How do you grip a protein by the edges of its beta strands? An edge offers backbone amides and carbonyls that need hydrogen-bond partners at precise distances, while the side chains behind it need complementary packing. That is the problem posed by our target, the DOMON domain of MOXD1 homolog 1 from Drosophila melanogaster. Every structure and outcome I describe is a model's prediction, and none comes from an experiment.

Here is the target: GLYWLKWWINANENSIYFEVTVHTRGFAGLGFSKDGRLARADMVLMWVDDATGHPNVLDCHGALHPSSGPPLQDDTQNYDVLDGKQNGTHTILKFKRKIETCDPFDIPLSADTFKVLWSIG

And here is our starting minibinder, 68 residues long: QTESRQNVDGYTIIATASRDDDGRYPLLIDVINDNGDDDDDDIYEGLVEIYQDDNDRPTILDAMVIRR

Predicted structure:
């Protein structure tokens, strides 16, 4: 399809796994919200570099304000990129992250309502 | 495997829970352009609101697709 997302929780690792297939050769966005509000700061950008074939996942919620004060820490990378490729029409990425308590990107662990924000750019 | 789907202005959104033998219950979301996926440079923004019970029954409560 236009945007295909698969995700699951590995409880032993306390991790969330993602697989995304998007009909674009550019980049795609993904965001999760439990209160129904998503600012651009809560999104993850993903793409495969056309020249090198390298997959990339960028956490945008700490990087979207270039004119604000200095960044707090150099450990803003919350995602491990597992795989990525791009064919003539689609970008395909696999990545994961740890589940952290009180995280703004908190995926519901119980039955609850949540919103998935997706984008193609 | 259970499925919920909703149509939004020429797009079909499908939420599926898929059981595997490893005891995992992956949640799948598929956004389908009903006219086929064109290779164009359009910008899309979308939202899918999902209710997920304890292990495997996703329900789409609302969905939106904006093409720009």
């Amino acid at each position: 399809g236009l945007y295909w997302l698969k995700w699951w929780i590995n409880a032993n690792e306390n991790s969330i796994y993602f697989e995304v297939t998007v009909h674009t050769r550019g980049f795609a966005g993904l965001g999760f919200s439990k209160d129904g509000r998503l600012a651009r700061a809560d999104m993850v950008l993903m793409w495969v570099d056309d020249a090198t074939g390298h997959p990339n996942v960028l956490d945008c919620h700490g990087a979207l304000h270039p004119s604000s004060g200095p960044p707090l820490q150099d450990d803003t990378q919350n995602y491990d990129v597992l795989d990525g490729k791009q064919n003539g029409t689609h970008t395909i990425l696999k990545f994961k992250r740890k589940i952290e308590t009180c995280d703004p990107f908190d995926i519901p662990l119980s039955a609850d309502t949540f919103k998935v924000l997706w984008s193609i750019g | 495997q259970t499925e919920s789907r909703q149509n939004v202005d020429g797009y079909t959104i499908i939420a599926t829970a898929s059981r595997d033998d490893d005891g995992r219950y992956p949640l799948l979301i598929d956004v389908i352009n009903d006219n086929g996926d064109d290779d164009d440079d359009d910008i899309y923004e979308g939202l899918v609101e999902i209710y997920q019970d304890d292990n495997d029954r996703p329900t789409i409560l609302d969905a939106m697709v904006i093409r720009r």

The binder's third strand pairs with the target from Leu2 to Trp7, and its fourth with the target from Asp112 to Ile120. Substitutions are always in the binder, and we compare each variant with the current lead, initially this starting design.

## Variant 1: positions 28, 30, 38

We begin with Leu28 to Met, Asp30 to Tyr and Asp38 to Thr. The predicted verdict is neutral. Met28 keeps target Trp4 but trades target Lys6 for Gly1, which Tyr30 also reaches. Thr38 exchanges a hydrogen bond to target His23 for packing against target Leu2. These trades may simply cancel.

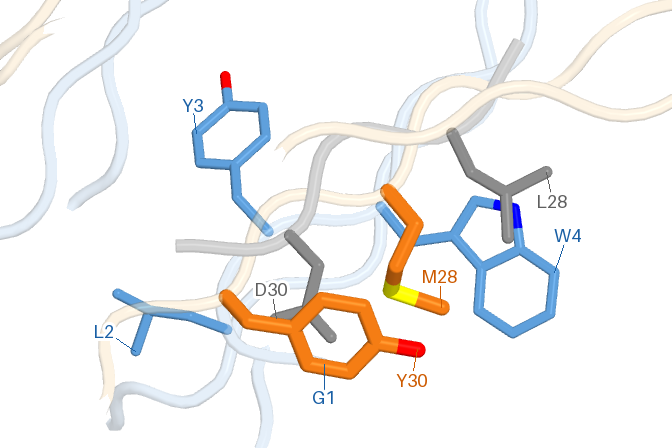
Leu28 to Met and Asp30 to Tyr near target Gly1 and Trp4, with old side chains gray, new ones orange and target residues blue. Only one of the repeated predictions is pictured each time, with dashes for its possible hydrogen bonds; some don't hold up in repeat predictions, and the text doesn't count them.

## Variant 2: positions 52, 64

Gln52 to Lys with Met64 to Phe probably leaves the binder holding far less tightly, the model says. Lys52 keeps its backbone bond to target Asp112 and reaches target Phe114, while Phe64 finds no lasting partner. Binder Ile50 loses that same Phe114, and binder Val31 and Tyr44 stop packing against target Leu2, which may explain the cost.

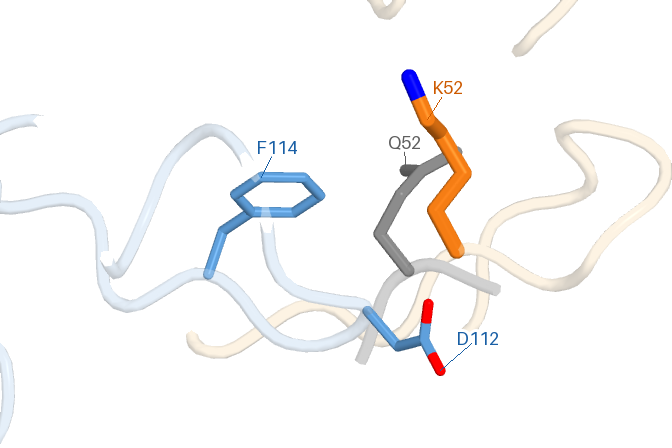
Gln52 to Lys beside target Asp112 and Phe114.

## Variant 3: positions 25, 52

The expected effect of Tyr25 to Asn with Gln52 to Lys is weaker binding. Yet Asn25 gains hydrogen bonds to the backbone of target Trp7, and Lys52 adds packing against target Trp7 and Phe114. The contacts don't explain this loss.

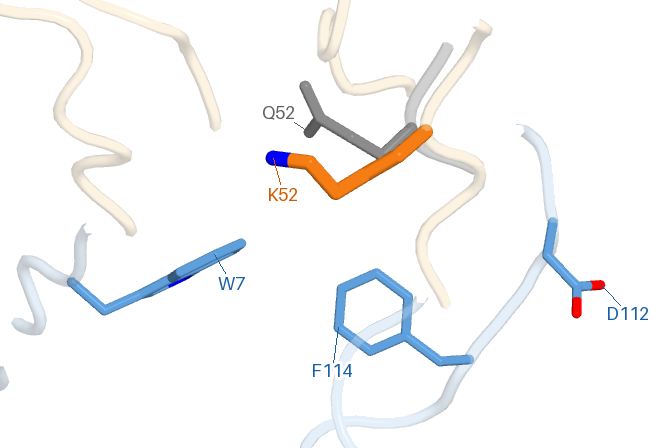
Gln52 to Lys among target Trp7, Asp112 and Phe114.

## Variant 4: positions 26, 28, 46

My guess from the modelling is that Pro26 to Ser, Leu28 to Lys and Gly46 to Ala leave binding about unchanged. The binder shifts, Ser26 hydrogen-bonds to target Trp4, and Ala46 meets target Trp118. Against that, positions 26 and 28 leave target Lys6, and binder Tyr44 leaves target Leu2 and Trp118.

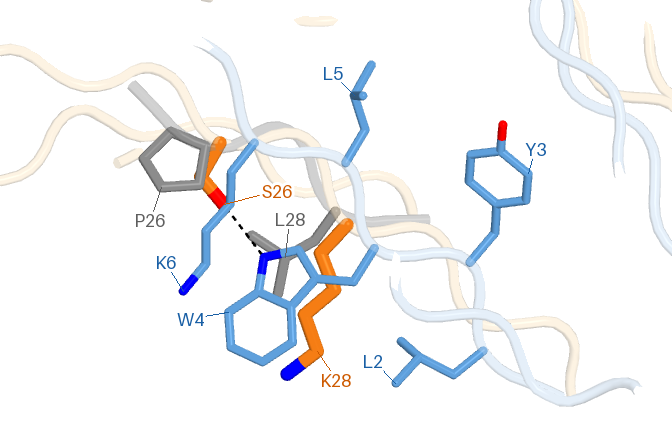
Leu28 to Lys and Pro26 to Ser along target Leu2 through Lys6.

## Variant 5: positions 29, 48, 54

For Ile29 to Met, Val48 to Asp and Asp54 to Phe, the computed binding call is a large loss. The binder can no longer be placed reliably. Its Ile29 and Val48 had paired with target Leu5 and Val116, respectively. Burying a carboxylate there could be expensive, although we can't separate the three substitutions.

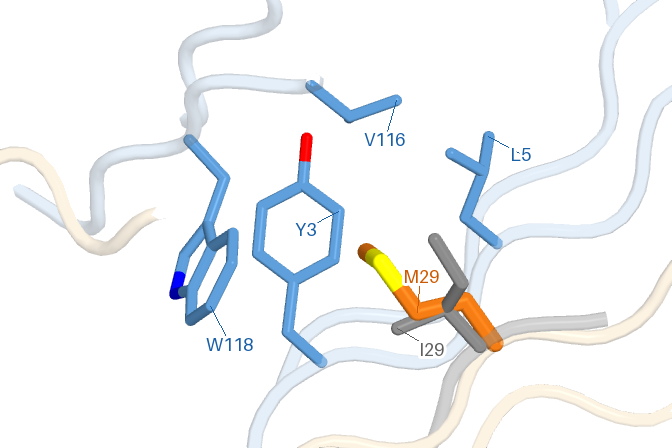
Ile29 to Met near target Leu5, Val116 and Trp118.

## Variant 6: positions 28, 52

With Leu28 to Val and Gln52 to Lys, predicted affinity comes out ahead of the current lead. Val28 still rests against target Trp4 and Lys6, and its beta-branched shape generally suits a strand. Lys52 adds a hydrogen bond to the backbone of target Pro108. That lysine also appeared in two losing variants, so the credit belongs to the pair. We carry both forward.

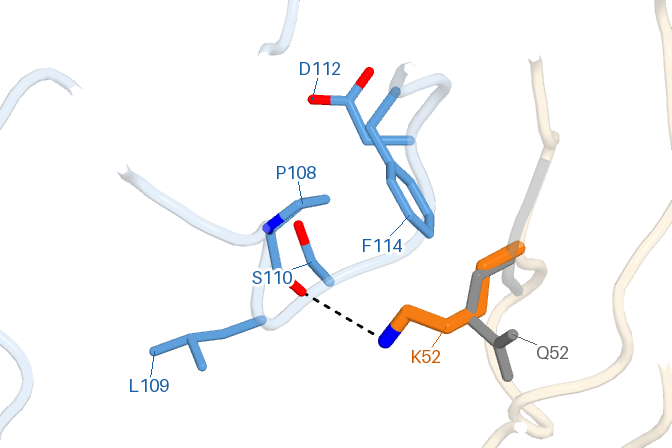
Gln52 to Lys near target Pro108 and Asp112.

## Variant 7: positions 26, 28, 52

Now take Pro26 to Ile, Val28 to Trp and Lys52 to Leu. The predicted verdict is a loss. Leu52 packs against target Pro108, Leu109 and Phe114, but the binder moves, and its Leu27 loses both backbone pairing and packing with target Trp7. Perhaps the added bulk on either side displaces it.

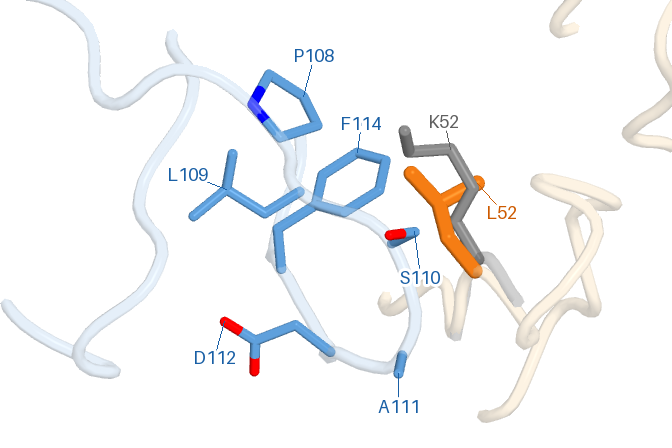
Lys52 to Leu near target Pro108, Leu109 and Phe114.

## Variant 8: positions 21, 40

Asp21 to Glu with Asp40 to Pro probably leaves modelled binding about as tight as before. Position 21 remains without a stable partner. Asp40 only grazed the target, whereas Pro40 leans on target His23 and makes a backbone hydrogen bond to target Thr24, apparently to little effect. Neither substitution is kept here.

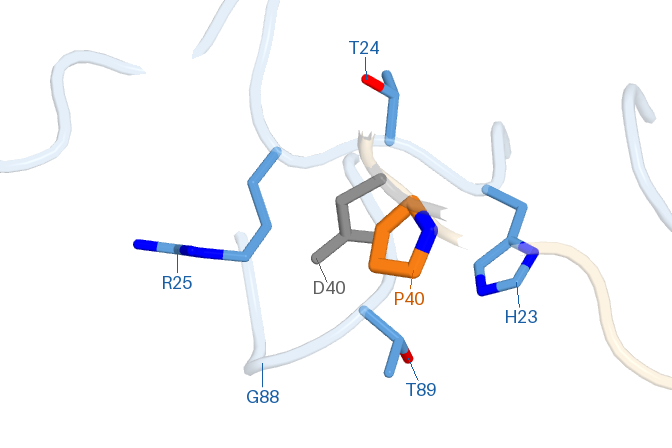
Asp40 to Pro beside target His23, Thr24 and Arg25.

## Variant 9: positions 28, 46, 65

The expected effect of Val28 to Lys, Gly46 to Ala and Val65 to Ile is much weaker binding. Position 28 loses target Lys6, position 65 loses target Trp118, and a shift breaks the backbone bond between binder Leu27 and target Trp7. Lys28 and Ala46 were tolerated in variant 4, which casts suspicion on Ile65, but the surrounding sequence differs too.

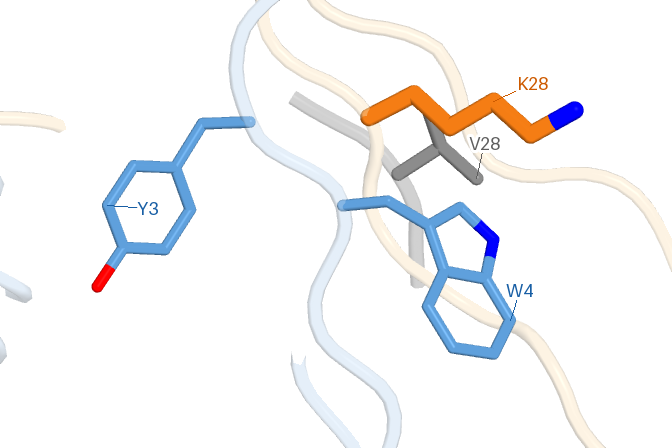
Val28 to Lys beside target Tyr3 and Trp4.

## Variant 10: positions 26, 50, 54

My reading of the prediction is that Pro26 to Val, Ile50 to Gln and Asp54 to Met greatly weaken binding. Gln50 keeps the backbone bond to target Phe114 but loses the packing, plausibly because a polar amide suits that ring less well. Again the binder shifts, and its Leu27 comes away from target Trp7.

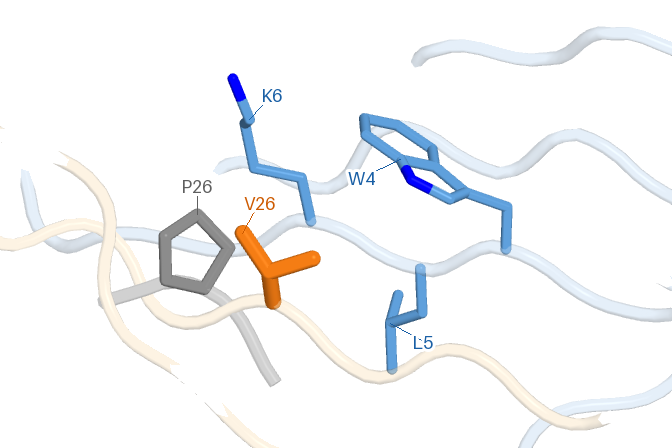
Pro26 to Val beside target Trp4, Leu5 and Lys6.

## Variant 11: positions 25, 58, 64

For Tyr25 to Asn, Pro58 to Ile and Met64 to Phe, the computed binding call is a gain. None does more than brush the target, but binder Leu27 now reaches target Phe114, and binder Ile50 reaches target Trp7. Replacing proline restores a backbone NH and might steady the binder's fifth strand, though nothing isolates that effect. All three join the current lead.

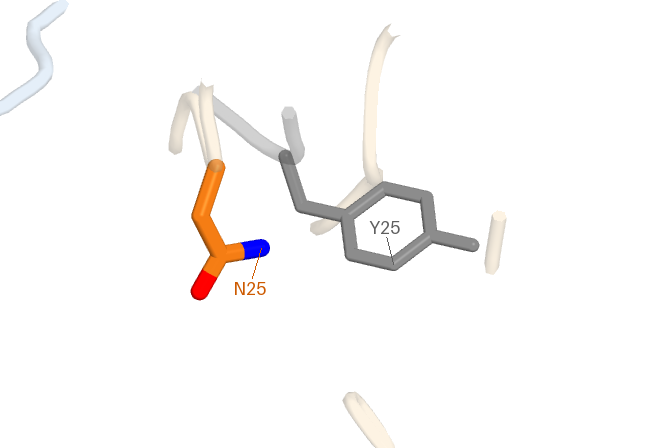
Tyr25 to Asn, with no target residue near enough to draw.

## Variant 12: positions 26, 48, 52

With Pro26 to Leu, Val48 to Tyr and Lys52 to Arg, predicted affinity comes out far behind. Tyr48 reaches target Trp118, but the binder shifts, losing the backbone bonds from its position 52 to target Asp112 and its Leu27 to target Trp7. Larger side chains may be prying the strands out of alignment.

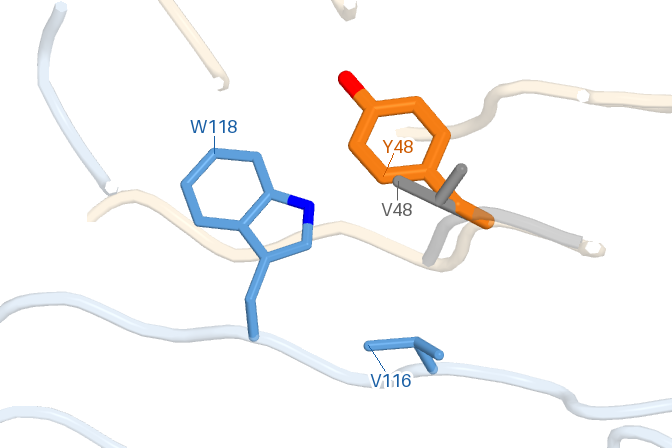
Val48 to Tyr beside target Val116 and Trp118.

## Variant 13: positions 28, 45, 51

Next come Val28 to Met, Glu45 to Leu and Tyr51 to Gln. The predicted verdict is neutral. Met28 loses target Lys6, Leu45 finds target Leu64, and Gln51 swaps packing against target Asp112 for a hydrogen bond to target Thr113. These positions seem accommodating, and the current lead stands.

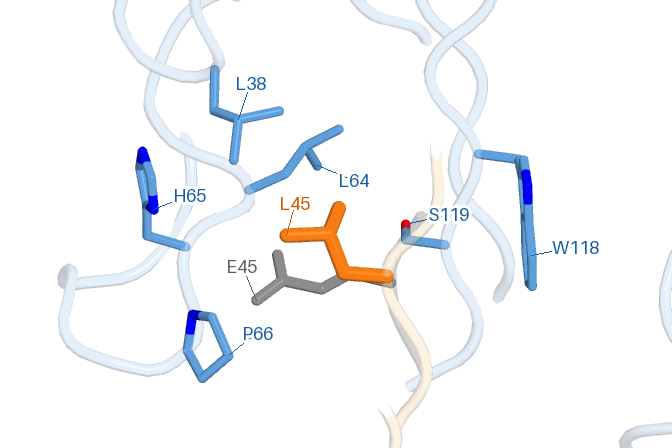
Glu45 to Leu near target Leu64, Trp118 and Ser119.

## Variant 14: positions 2, 40, 56

Thr2 to Ser, Asp40 to Pro and Asp56 to Asn probably leave modelled binding slightly tighter. Pro40 again bonds to target Thr24, and binder Asp54 gains a hydrogen bond to the backbone of target Ala111. Ser2 and Asn56 have no persistent target contacts, and Pro40 was earlier part of a neutral variant, so the source of the gain is unclear. We keep all three.

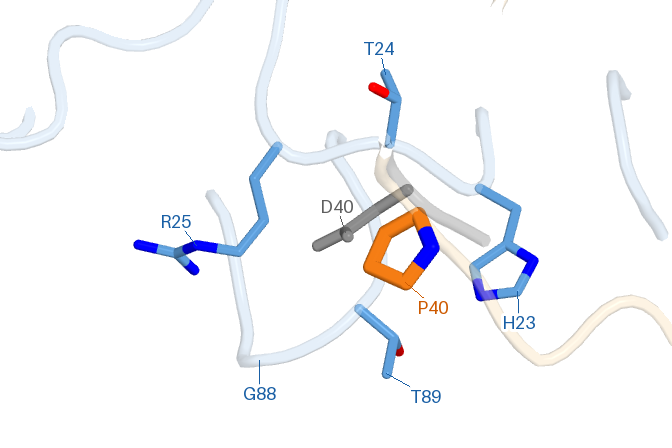
Asp40 to Pro near target His23, Thr24 and Arg25.

## Variant 15: positions 6, 28, 52

The expected effect of Gln6 to Lys, Val28 to Thr and Lys52 to Leu is neither stronger nor weaker binding. Thr28, still beta-branched, keeps target Lys6 while losing Trp4. Leu52 loses target Pro108 but preserves the backbone bond to target Asp112, which may matter more. The current lead stays.

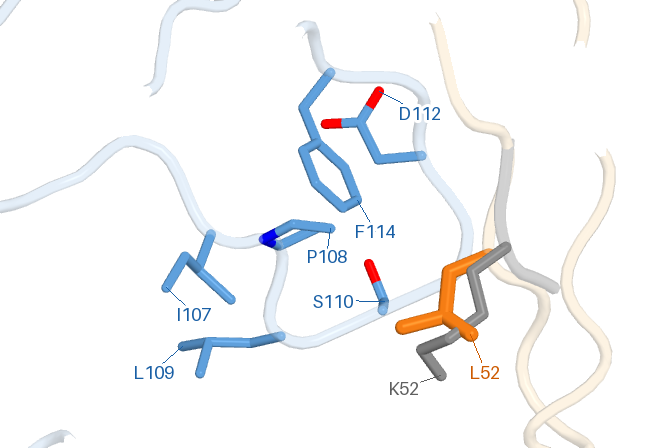
Lys52 to Leu near target Pro108, Asp112 and Phe114.

## Variant 16: positions 29, 44, 46

My guess from the model is that Ile29 to Trp, Tyr44 to Phe and Gly46 to Val weaken binding severely. No trustworthy arrangement emerges. Binder Ile29 had fitted against target Trp7 and Val116, and binder Gly46 had paired with target Trp118. I suspect crowding, although the lost tyrosine hydroxyl could also contribute.

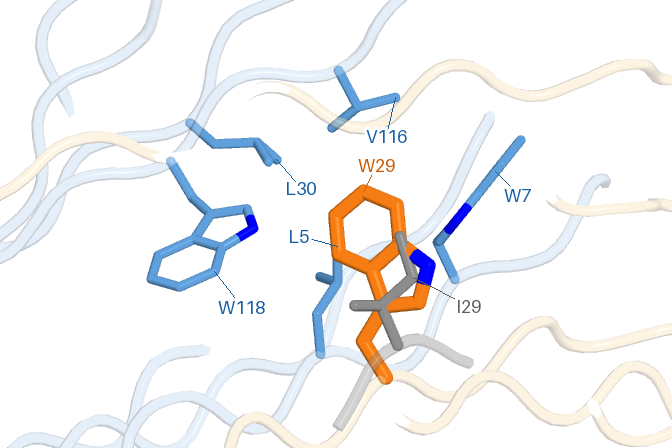
Ile29 to Trp among target Leu5, Trp7, Val116 and Trp118.

## Variant 17: positions 24, 31, 65

For Arg24 to Val, Val31 to Glu and Val65 to Met, the computed binding call is a large loss. Removing Arg24 should relieve repulsion from target Lys6, yet the model cannot settle on a complex. Binder Val31 had nestled against target Leu2, Tyr3 and Trp118, largely nonpolar surroundings that would plausibly disfavor glutamate. The other substitutions may share the blame.

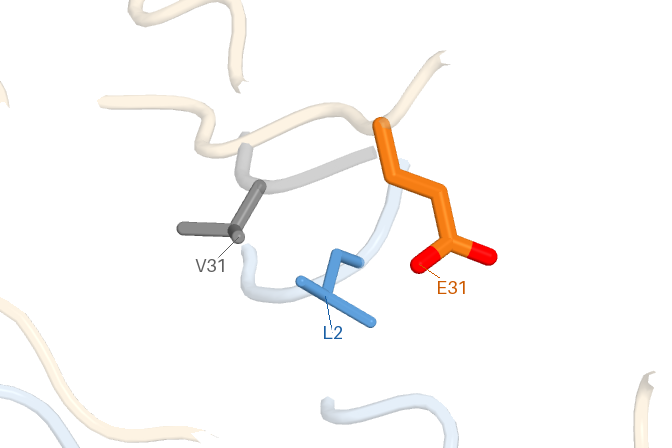
Val31 to Glu beside target Leu2.

## What this target wants

Our best design overall is variant 14, predicted to bind far better than the start. It carries Thr2 to Ser, Tyr25 to Asn, Leu28 to Val, Asp40 to Pro, Gln52 to Lys, Asp56 to Asn, Pro58 to Ile and Met64 to Phe.

Here is its sequence: QSESRQNVDGYTIIATASRDDDGRNPLVIDVINDNGDDDPDDIYEGLVEIYKDDNNRITILDAFVIRR

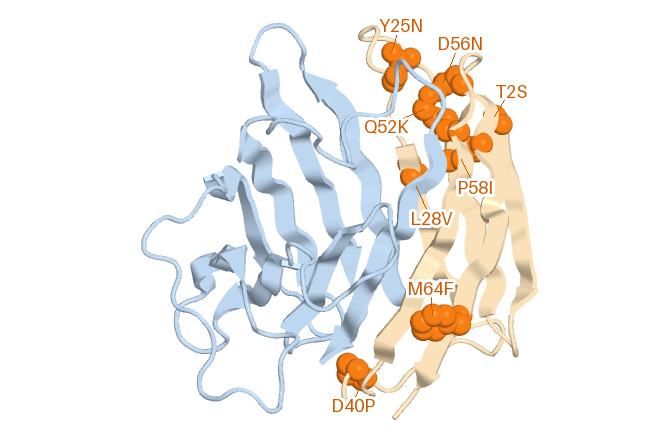
The final complex, with the target pale blue, the binder pale orange and side chains that differ from the start as orange spheres.

The predictions favor backbone pairing along both edges: binder positions 27, 29 and 31 on one, and 44, 46, 48, 50 and 52 on the other. They favor moderately sized aliphatic side chains at binder Leu27, Ile29, Val31, Val48 and Ile50, with little bulk at 46. The aromatic binder Tyr44 covers target Leu2, Trp118 and Ile120, and binder Val65 also meets that tryptophan.

Binder positions 28, 45, 51 and 52 appear more forgiving, with Val28 and Lys52 in the best combination, while binder Pro40 supplies a loop contact.

The predictions argue against charge or extra bulk at binder positions 29, 31 and 48, and against a polar residue at 50, though each was tried alongside other substitutions. Above all, they favor preserving strand alignment over collecting new contacts: whenever a shifted binder lost the bond from its Leu27 to target Trp7, predicted binding fell.